The target is UDP-N-acetylglucosamine transferase subunit ALG13 from Yarrowia lipolytica.

Target sequence: MHESSALSKLYNWDCSVVFIILNIYTTMLVLVTTGGTVPFEALIELVLSHESITTLSQLGFSKMRVQYGRGNRHIFTKHHKEGVMSITGFEYTDDLAGEMSRAHLVISHAGTGSVLDALRIGKHPVVVVNSKLMDNHQIEIAEELFRKRHLLVSGDTDSVGFIKALKMHREYLFETLPDPEEGILQRIIEETVSFM

Starting minibinder sequence: MSKEEERKELEALLKRLQKKLKKAKKEADKALEEFEPAKERYEGKKSRGEEPTKEDTEENEQKNHNFITALLYYDAVQIEVKKTMKKLAEL

Here is the predicted structure of the unmutated complex.
């Protein structure tokens, strides 16, 4: 009995077959969001670095969209290099949820709103903490969500750790929101804040 | 933790992961079956010099996304199965 396509003939999809399928058969997109209020050049520099682009390409990503924020186009163009990925930037969108929904990986600053938006639509972001702006609650909330296996966390000055997080994301078995009750994310936030 | 307690935990985990892997493969196969005709319709029109409709484009994009999601989940479960089996073999 013959299957309907060449891919259906591949009974076992080991990791090498999965990689081939992703690179040849599909188009994969990463979204980077830096938030809207404060420039996060370290995140832009990190994701546009040669090592990050090479790693993402090796993981099967062919497209990247970078929200660089109001007035920060110059920061994006400063670090953007032509290469193996199709990289576009934008200052602002009124449909960030749509951008996240289309992405197969979300790399986000640690703003609680952006993180929760990604989780609510079933994404498991890689969250990059801004060491220059860090306020207690954002980091603690992100780390609690990491402990519960909803996302991964990296520092903005830790390129080795960031690369490890990108590779781990591919292999990590995230927990989805297992509780059908509304408000589980809000309850986690409230418990994290109250404990302090 | 004793080695016997660790073995029991790993065996239980492996059983759950193997069930997840079987289900994940079925979901990925289903997503592929839905994606292939949408992809062929979209790319077939382009190869014949025809303009795909908006509906052709949107369906291709949605089915592509669904397949990638299922495939990546399958791969993550497969990796955890292999890691768990390796840990059991090393006890």
């Amino acid at each position: 009995m013959h299957e309907s396509s060449a891919l259906s003939k591949l009974y076992n999809w080991d990791c090498s077959v999965v990689f081939i399928i992703l690179n040849i058969y599909t188009t994969m997109l990463v979204l980077v969001t830096t938030g809207g209020t404060v420039p996060f050049e370290a995140l832009i520099e990190l994701v546009l670095s040669h090592e990050s682009i090479t790693t993402l390409s090796q993981l099967g990503f062919s497209k990247m969209r970078v929200q660089y924020g109001r007035g920060n186009r110059h920061i994006f163009t400063k670090h953007h290099k032509e290469g193996v990925m199709s990289i576009t930037g934008f200052e602002y969108t009124d449909d960030l949820a749509g951008e996240m929904s289309r992405a197969h990986l979300v790399i986000s600053h640690a703003g609680t709103g952006s993180v929760l938006d990604a989780l609510r639509i079933g994404k498991h972001p890689v969250v990059v903490v801004n060491s220059k702006l860090m306020d207690n609650h954002q980091i603690e909330i992100a780390e609690e969500l990491f402990r519960k296996r909803h996302l991964l966390v990296s520092g903005d000055t830790d390129s080795v750790g960031f690369i490890k997080a990108l590779k781990m994301h591919r292999e990590y078995l995230f927990e989805t929101l297992p509780d059908p009750e509304e408000g589980i994310l809000q309850r986690i936030i409230e418990e994290t804040v109250s404990f302090m | 933790m004793s080695k016997e307690e660790e073995r029991k935990e790993l065996e239980a985990l492996l059983k759950r992961l193997q069930k997840k892997l079987k289900k994940a493969k079925k979901e990925a196969d289903k997503a592929l079956e839905e994606f292939e005709p949408a992809k062929e319709r979209y790319e077939g029109k382009k190869s014949r010099g025809e303009e795909p409709t908006k509906e052709d484009t949107e369906e291709n994009e949605q089915k592509n996304h669904n397949f990638i999601t299922a495939l990546l989940y399958y791969d993550a479960v497969q990796i955890e199965v292999k890691k768990t089996m390796k840990k059991l073999a090393e006890l």

All structures and binding effects here are model predictions, and experiments might show something different.

## Round 1: Positions 32, 64 and 68

With the starting design as the template, binder Leu32 in helix 1 was swapped to Ala, along with Asn64 to Asp and Ile68 to Ala in helix 2, and predicted affinity decreased. The swaps shortened two hydrophobic side chains and added a negative charge. Neither design could be placed reliably on the target, so contacts could not explain the result. The template stayed as it was.

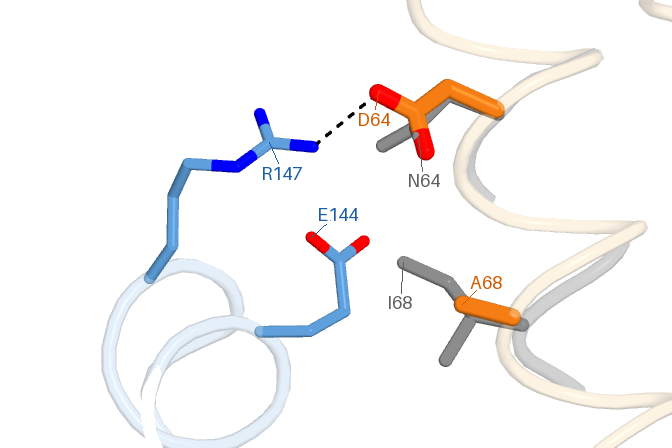
Ile68 to Ala and Asn64 to Asp near target Glu144 and Arg147, with the old binder laid onto the new pose, old side chains gray, new ones orange and target residues blue. Throughout, dashed lines are the polar contacts of just the one model drawn; the text counts only contacts that most of the models share.

## Round 2: Ala76 to Tyr

Incorporating Ala76 to Tyr in the binder's helix 2 was predicted to reduce affinity. The binding mode was uncertain with either the methyl group or the large aromatic ring, leaving the cause unclear. The swap was dropped.

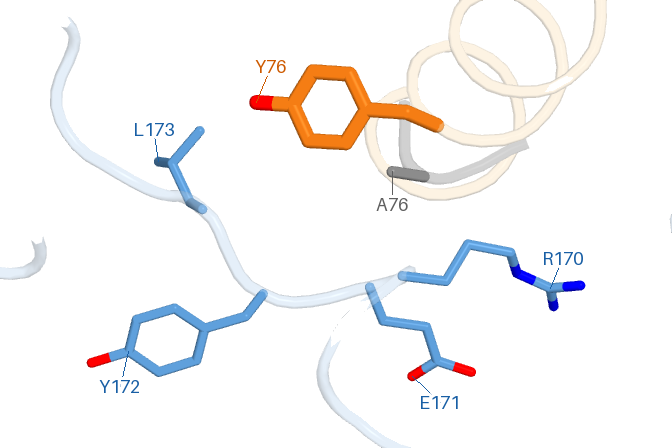
Ala76 to Tyr, with target Arg170, Glu171, Tyr172 and Leu173.

## Round 3: Ala76 to Asn

When Ala76 to Asn was introduced into the template, modelled binding improved. The binder now took up a defined position, with Asn76 just grazing target Arg170. A small polar amide may suit that spot better than a methyl group or a ring, although so light a contact hardly explained the gain. This design became the template.

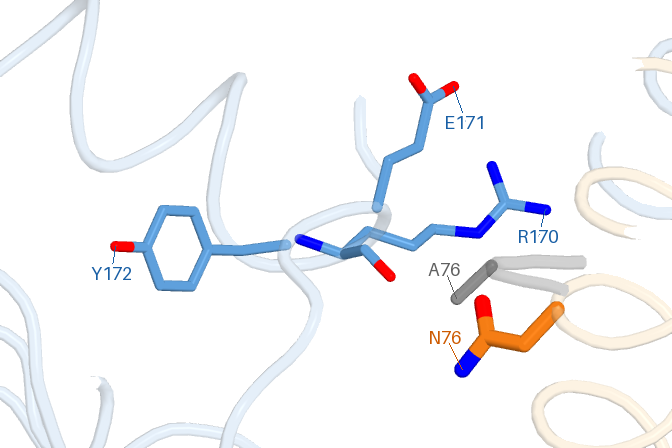
Ala76 to Asn, with target Arg170, Glu171 and Tyr172.

## Round 4: Positions 65, 78 and 80

Following His65 to Phe, Gln78 to Leu and Glu80 to Asn, all in helix 2, predicted affinity increased over the template's. Binder His65 had hydrogen-bonded to target His104, whereas Phe65 lay against both His104 and Arg102 of the target. Binder Gln78 had touched target Asp14 and bonded to the backbone of Trp13; Leu78 gave up that bond and rested on target Asp14 and Cys15.

Binder Glu80 had lacked a steady partner, but Asn80 bonded to the backbone of target Glu171 and touched Leu173. Nearby, binder Asn76 gained a bond to the backbone of target Tyr172, while helix 1 lost contacts with target Ser5 and Tyr25. Broader nonpolar packing and the removal of a negative charge near target Glu171 may both have helped, but no single swap could be credited. All three were carried forward.

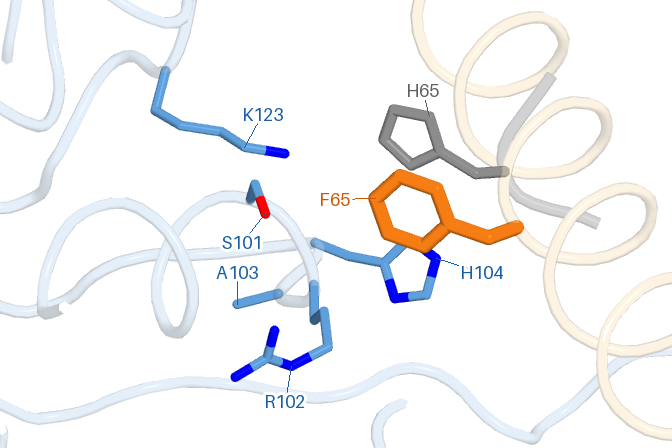
His65 to Phe, with target Ser101, Arg102, Ala103, His104 and Lys123.

## Round 5: Leu32 to Trp

Swapping binder Leu32 to Trp was predicted to reduce affinity sharply. The leucine, in helix 1, had nestled against target Ser8 and Trp13, and with tryptophan the model no longer found a dependable binding mode. The indole was probably too large for that space. The template kept Leu32.

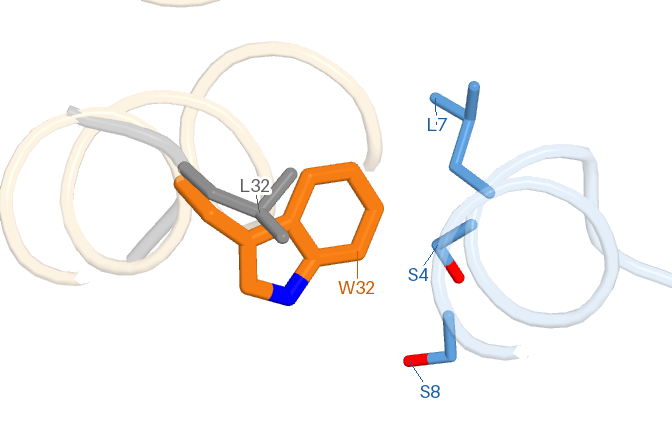
Leu32 to Trp near target Ser4, Leu7 and Ser8, with the old binder laid onto the new pose.

## Round 6: Lys83 to Leu

When Lys83 to Leu was introduced late in the template's helix 2, modelled binding was greatly weakened. The lysine had formed a salt bridge with target Glu171, and the variant's placement became uncertain. Leucine offers a carboxylate neither a charge nor a hydrogen bond, which may account for the loss. Lys83 stayed.

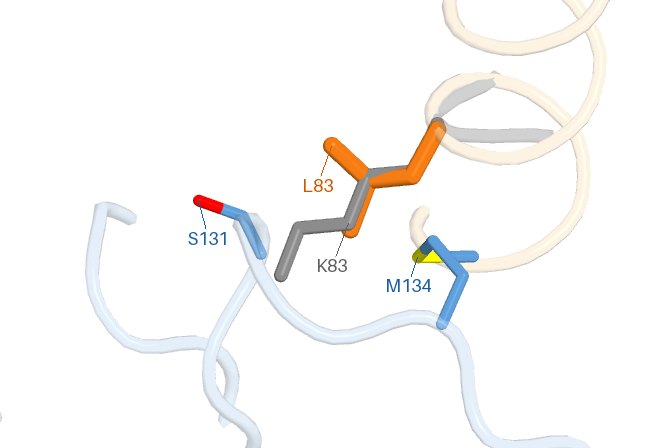
Lys83 to Leu near target Ser131 and Met134, with the old binder laid onto the new pose.

## Round 7: Lys83 to His

After binder Lys83 was swapped to His, predicted affinity was roughly maintained. The histidine replaced the salt bridge to target Glu171 with a hydrogen bond and packing against the same residue. Taken with the leucine result, this suggested that a polar partner for the glutamate mattered more than a full positive charge. With no clear gain, the template kept lysine.

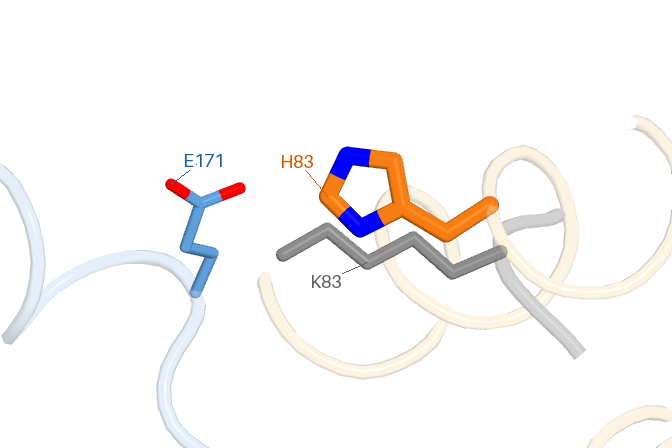
Lys83 to His, with target Glu171.

## Round 8: Asp29 to Ile

Incorporating Asp29 to Ile in helix 1 made little difference to computed affinity. The aspartate had only brushed target Ser8 and Trp13, while isoleucine packed against both, and binder Glu33 gained a hydrogen bond to target Ser4. Extra contact did not amount to a better design, and the swap was not kept.

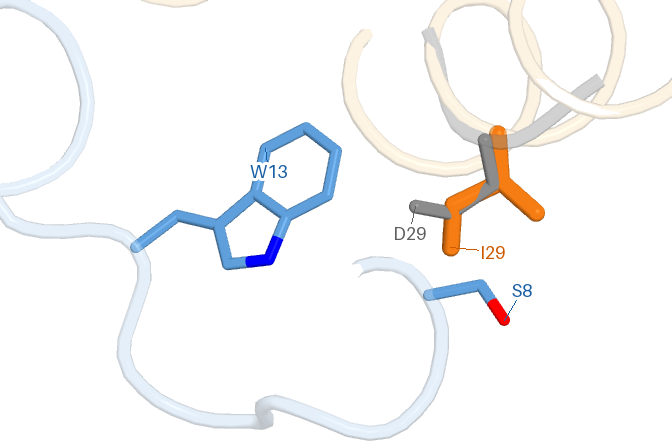
Asp29 to Ile, with target Ser8 and Trp13.

## Round 9: Asn76 to Phe

With Asn76 to Phe introduced into the template, predicted binding was much weaker. The asparagine had hydrogen-bonded to the backbone of target Arg170 and Tyr172. A phenyl ring cannot make those bonds and needs more room, which probably explained why the binder lost its defined position. Asn76 was retained.

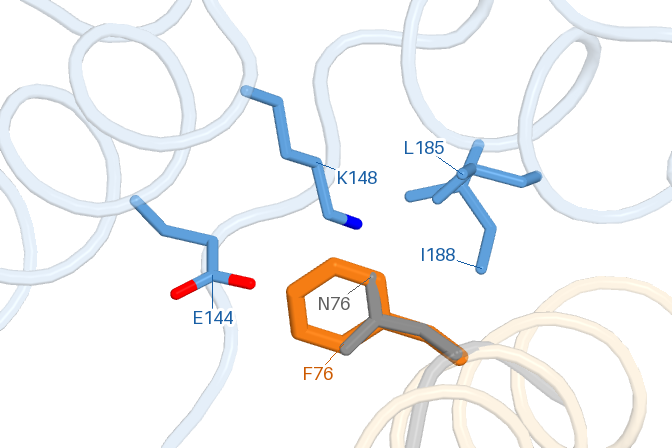
Asn76 to Phe near target Glu144, Lys148, Leu185 and Ile188, with the old binder laid onto the new pose.

## Round 10: Asp29 to Thr

Following Asp29 to Thr, expected affinity stayed near the template's. Threonine leaned on target Ser8, which the aspartate had scarcely reached, and binder Glu33 and Glu36 gained hydrogen bonds to target Ser8 and Ser4, respectively. Charged, hydrophobic and neutral polar side chains had now fared alike, suggesting a tolerant position at the rim. Asp29 remained.

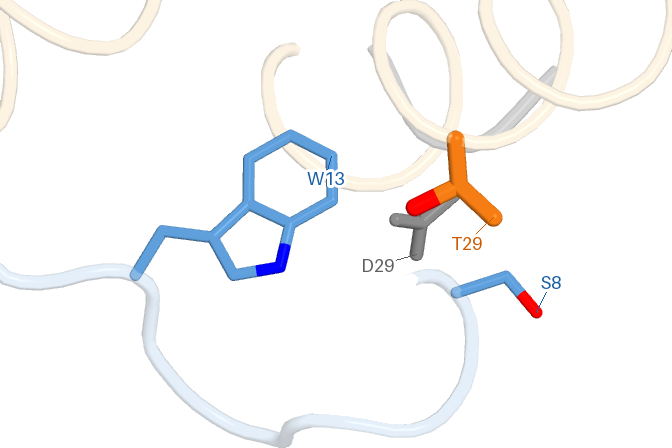
Asp29 to Thr, with target Ser8 and Trp13.

## Round 11: Asp75 to Glu

Incorporating Asp75 to Glu in helix 2 was predicted to boost affinity. Both side chains touched target Val18 and formed a salt bridge with target Arg170, but glutamate also packed against the arginine, as binder Leu72 now did. The extra methylene plausibly let the same charge meet its partner more comfortably. Glu75 entered the template.

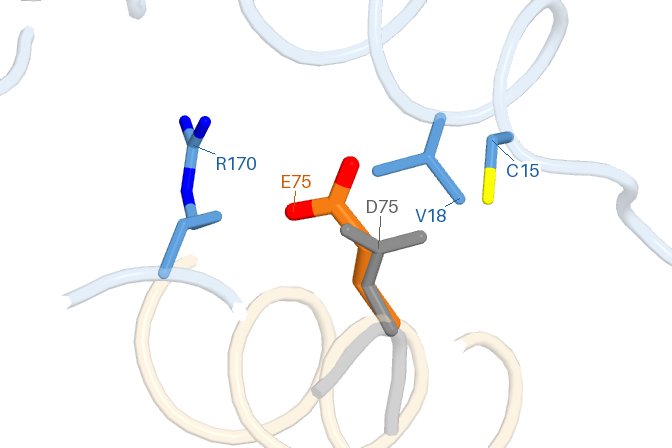
Asp75 to Glu, with target Cys15, Val18 and Arg170.

## Round 12: Asn76 to Tyr

When Asn76 to Tyr was introduced into the template, modelled binding was severely weakened. The asparagine's bonds to the backbone of target Arg170 and Tyr172 gave way to an uncertain binding mode. Tyrosine can hydrogen-bond, but its hydroxyl sits at the far end of a rigid ring, probably too far out to stand in for the amide. The swap was discarded.

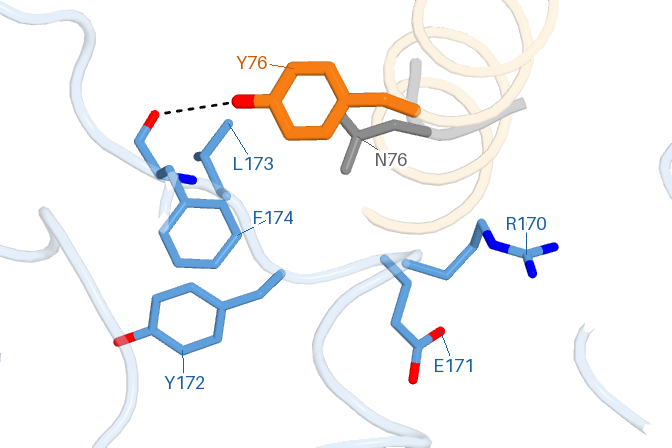
Asn76 to Tyr, with target Arg170, Glu171, Tyr172, Leu173 and Phe174.

## Round 13: Ile68 to Ala

Following Ile68 to Ala in helix 2, predicted affinity rose far above the template's. Alanine touched the same target residues as isoleucine: Thr26, Met28 and His104. The gains lay elsewhere, as binder Leu32 reached target Tyr25, and binder Lys39 and Asn64 bonded to the backbone of target Tyr25 and Thr27, respectively. A bond from binder Glu36 to target Ser4 was lost.

The smaller side chain probably let both helices settle closer, and Ala68 was carried forward. The same swap had been part of the unsuccessful trio in round 1, on a different template, a reminder that a combined result says little about each member.

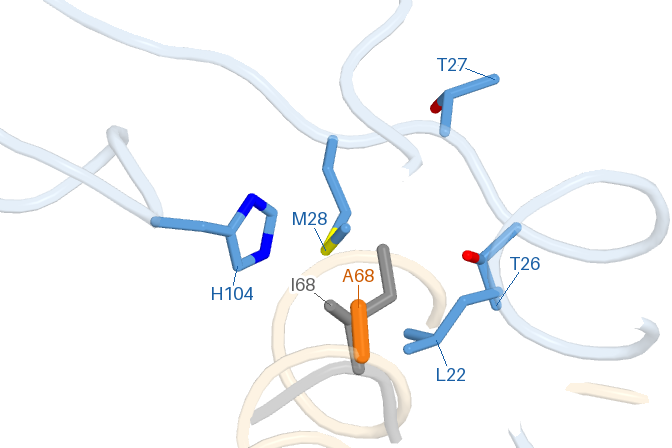
Ile68 to Ala, with target Leu22, Thr26, Thr27, Met28 and His104.

## Round 14: Phe65 to Tyr

Swapping binder Phe65 to Tyr did not appreciably alter computed affinity. The ring still lay on target Arg102 and His104, and tyrosine added a hydrogen bond to target Lys123. However, contact with target Ser101 and a bond from the binder's backbone to His104 disappeared, so the changes may have cancelled out. The template kept Phe65.

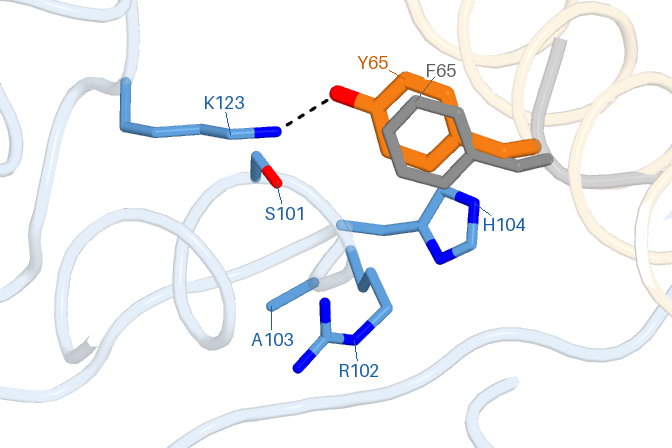
Phe65 to Tyr, with target Ser101, Arg102, Ala103, His104 and Lys123.

## Round 15: Leu71 to Tyr

When Leu71 to Tyr was introduced into the template's helix 2, predicted binding weakened greatly. Leucine had fitted among target Trp13, Val18, Ile21 and Leu22. Tyrosine kept Trp13 and Ile21 and reached target Tyr25, but lost Val18 and Leu22. The binder shifted, and its Leu32 and Phe35 came away from target Tyr25. This hydrophobic patch seemed unable to take a longer, polar-tipped side chain without displacing helix 1. Leu71 stayed.

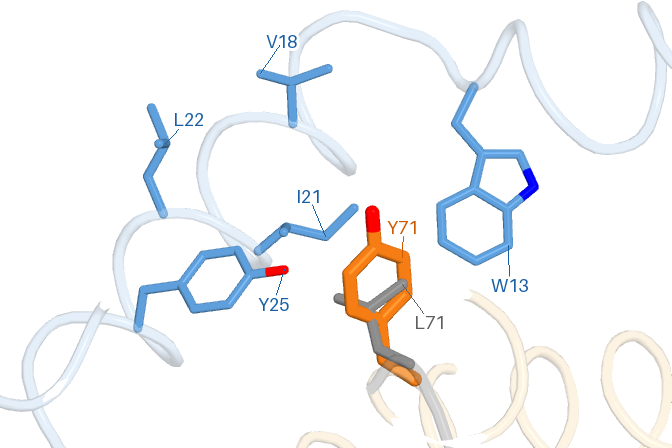
Leu71 to Tyr, with target Trp13, Val18, Ile21, Leu22 and Tyr25.

## Round 16: Positions 29, 64 and 79

After Asp29 to Ser, Asn64 to Tyr and Ile79 to Phe, expected affinity fell far below the template's. Binder Asn64 had touched target Thr26 and bonded to the backbone of Thr27, while binder Ile79 had rested on target Glu171. The variant could not be placed reliably. Given the earlier tolerance at position 29, the two new rings were the likelier culprits, though neither was tested alone. None of the swaps was kept.

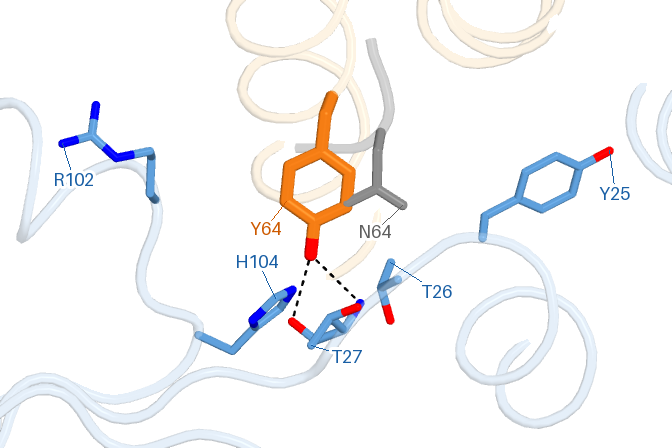
Asn64 to Tyr, with target Tyr25, Thr26, Thr27, Arg102 and His104.

## Round 17: Positions 68, 71 and 82

Incorporating Ala68 to Tyr, Leu71 to Tyr and Lys82 to Leu in helix 2 was predicted to reduce affinity steeply, and no clear binding mode remained. Binder Lys82 had only skimmed target Cys15, whereas Tyr71 had already proved damaging alone. A ring at position 68 may also have crowded target Thr26, Met28 and His104, though its share could not be separated. The template was unchanged.

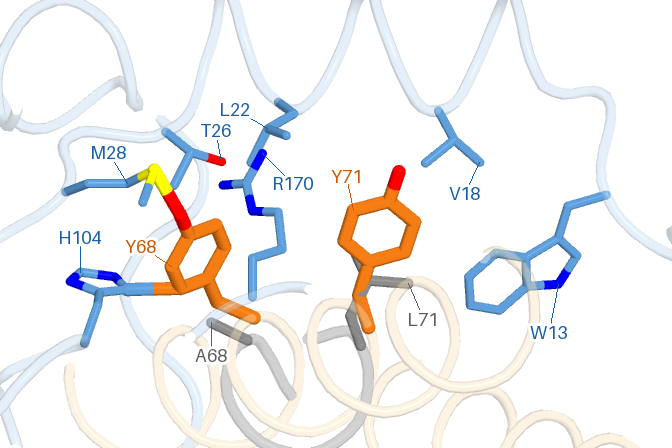
Ala68 to Tyr and Leu71 to Tyr near target Trp13, Val18, Leu22, Thr26, Met28, His104 and Arg170, with the old binder laid onto the new pose.

## Round 18: Asn76 to Gln

When Asn76 to Gln was introduced into the template, modelled binding was weakened. Glutamine kept the bond to the backbone of target Tyr172 and touched Glu171, but lost the bond to the backbone of Arg170. The longer side chain apparently could not position its amide to serve both partners, and new contacts from helix 1 did not compensate. Asn76 was retained.

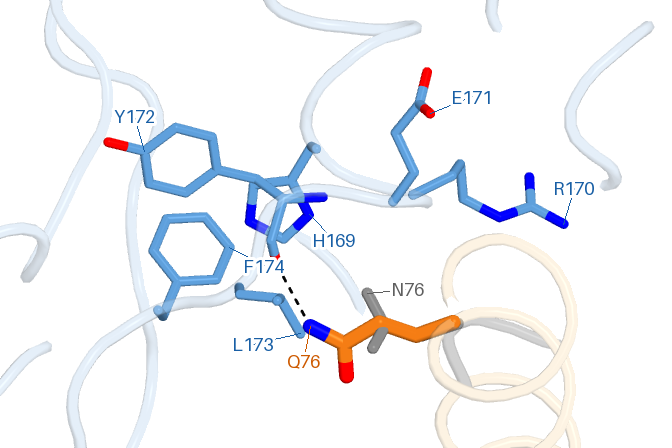
Asn76 to Gln, with target residues His169 through Phe174.

## Round 19: Leu78 to Met

Following Leu78 to Met, predicted affinity held at about the template's level. Both side chains lay against target Asp14 and Cys15, suggesting that either medium-sized hydrophobic residue could cover this spot. The template kept Leu78.

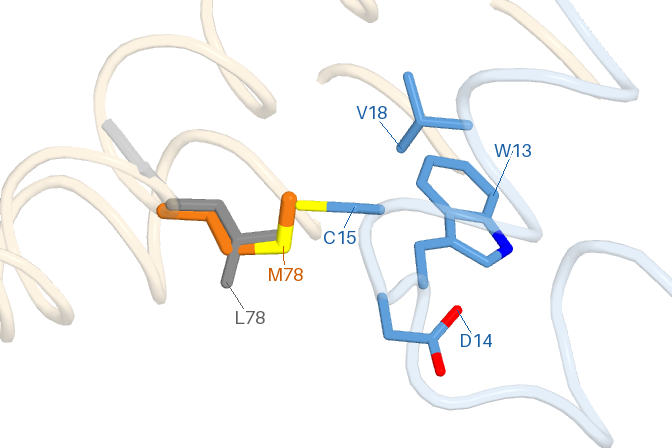
Leu78 to Met, with target Trp13, Asp14, Cys15 and Val18.

## What this target wants from a binder

The best design overall came from round 13 and was predicted to bind far better than the start, with a confidently modelled interface. It carried His65 to Phe, Ile68 to Ala, Asp75 to Glu, Ala76 to Asn, Gln78 to Leu and Glu80 to Asn.

Final sequence: MSKEEERKELEALLKRLQKKLKKAKKEADKALEEFEPAKERYEGKKSRGEEPTKEDTEENEQKNFNFATALLYYENVLINVKKTMKKLAEL

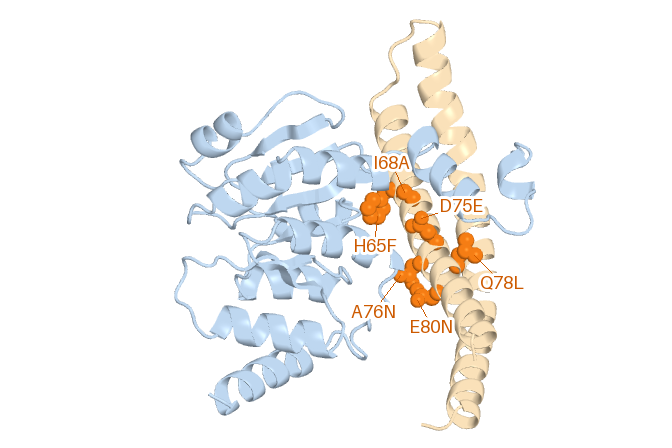
The final complex, with the target pale blue, the binder pale orange and side chains that differ from the start shown as orange spheres.

The predictions favored a closely fitted core on binder helix 2, with Leu71 against target Trp13, Val18, Ile21 and Leu22, and a small Ala68 facing target Thr26, Met28 and His104. On either side, they accepted Phe or Tyr at binder position 65 and Leu or Met at 78. Helix 1 supported this core through Leu32, Phe35, Glu36 and Lys39, gathered around target Tyr25.

Among the polar positions, they favored the right reach: Glu at 75 for target Arg170, Asn at 76 for the backbone of target Arg170 and Tyr172, and Lys or His at 83 for target Glu171. Binder Asn64 and Asn80 added bonds to the target backbone, though neither was varied alone.

The choices to avoid were aromatic rings at binder positions 32, 71 and 76, a longer amide at 76, extra bulk at 68 and a purely hydrophobic side chain at 83.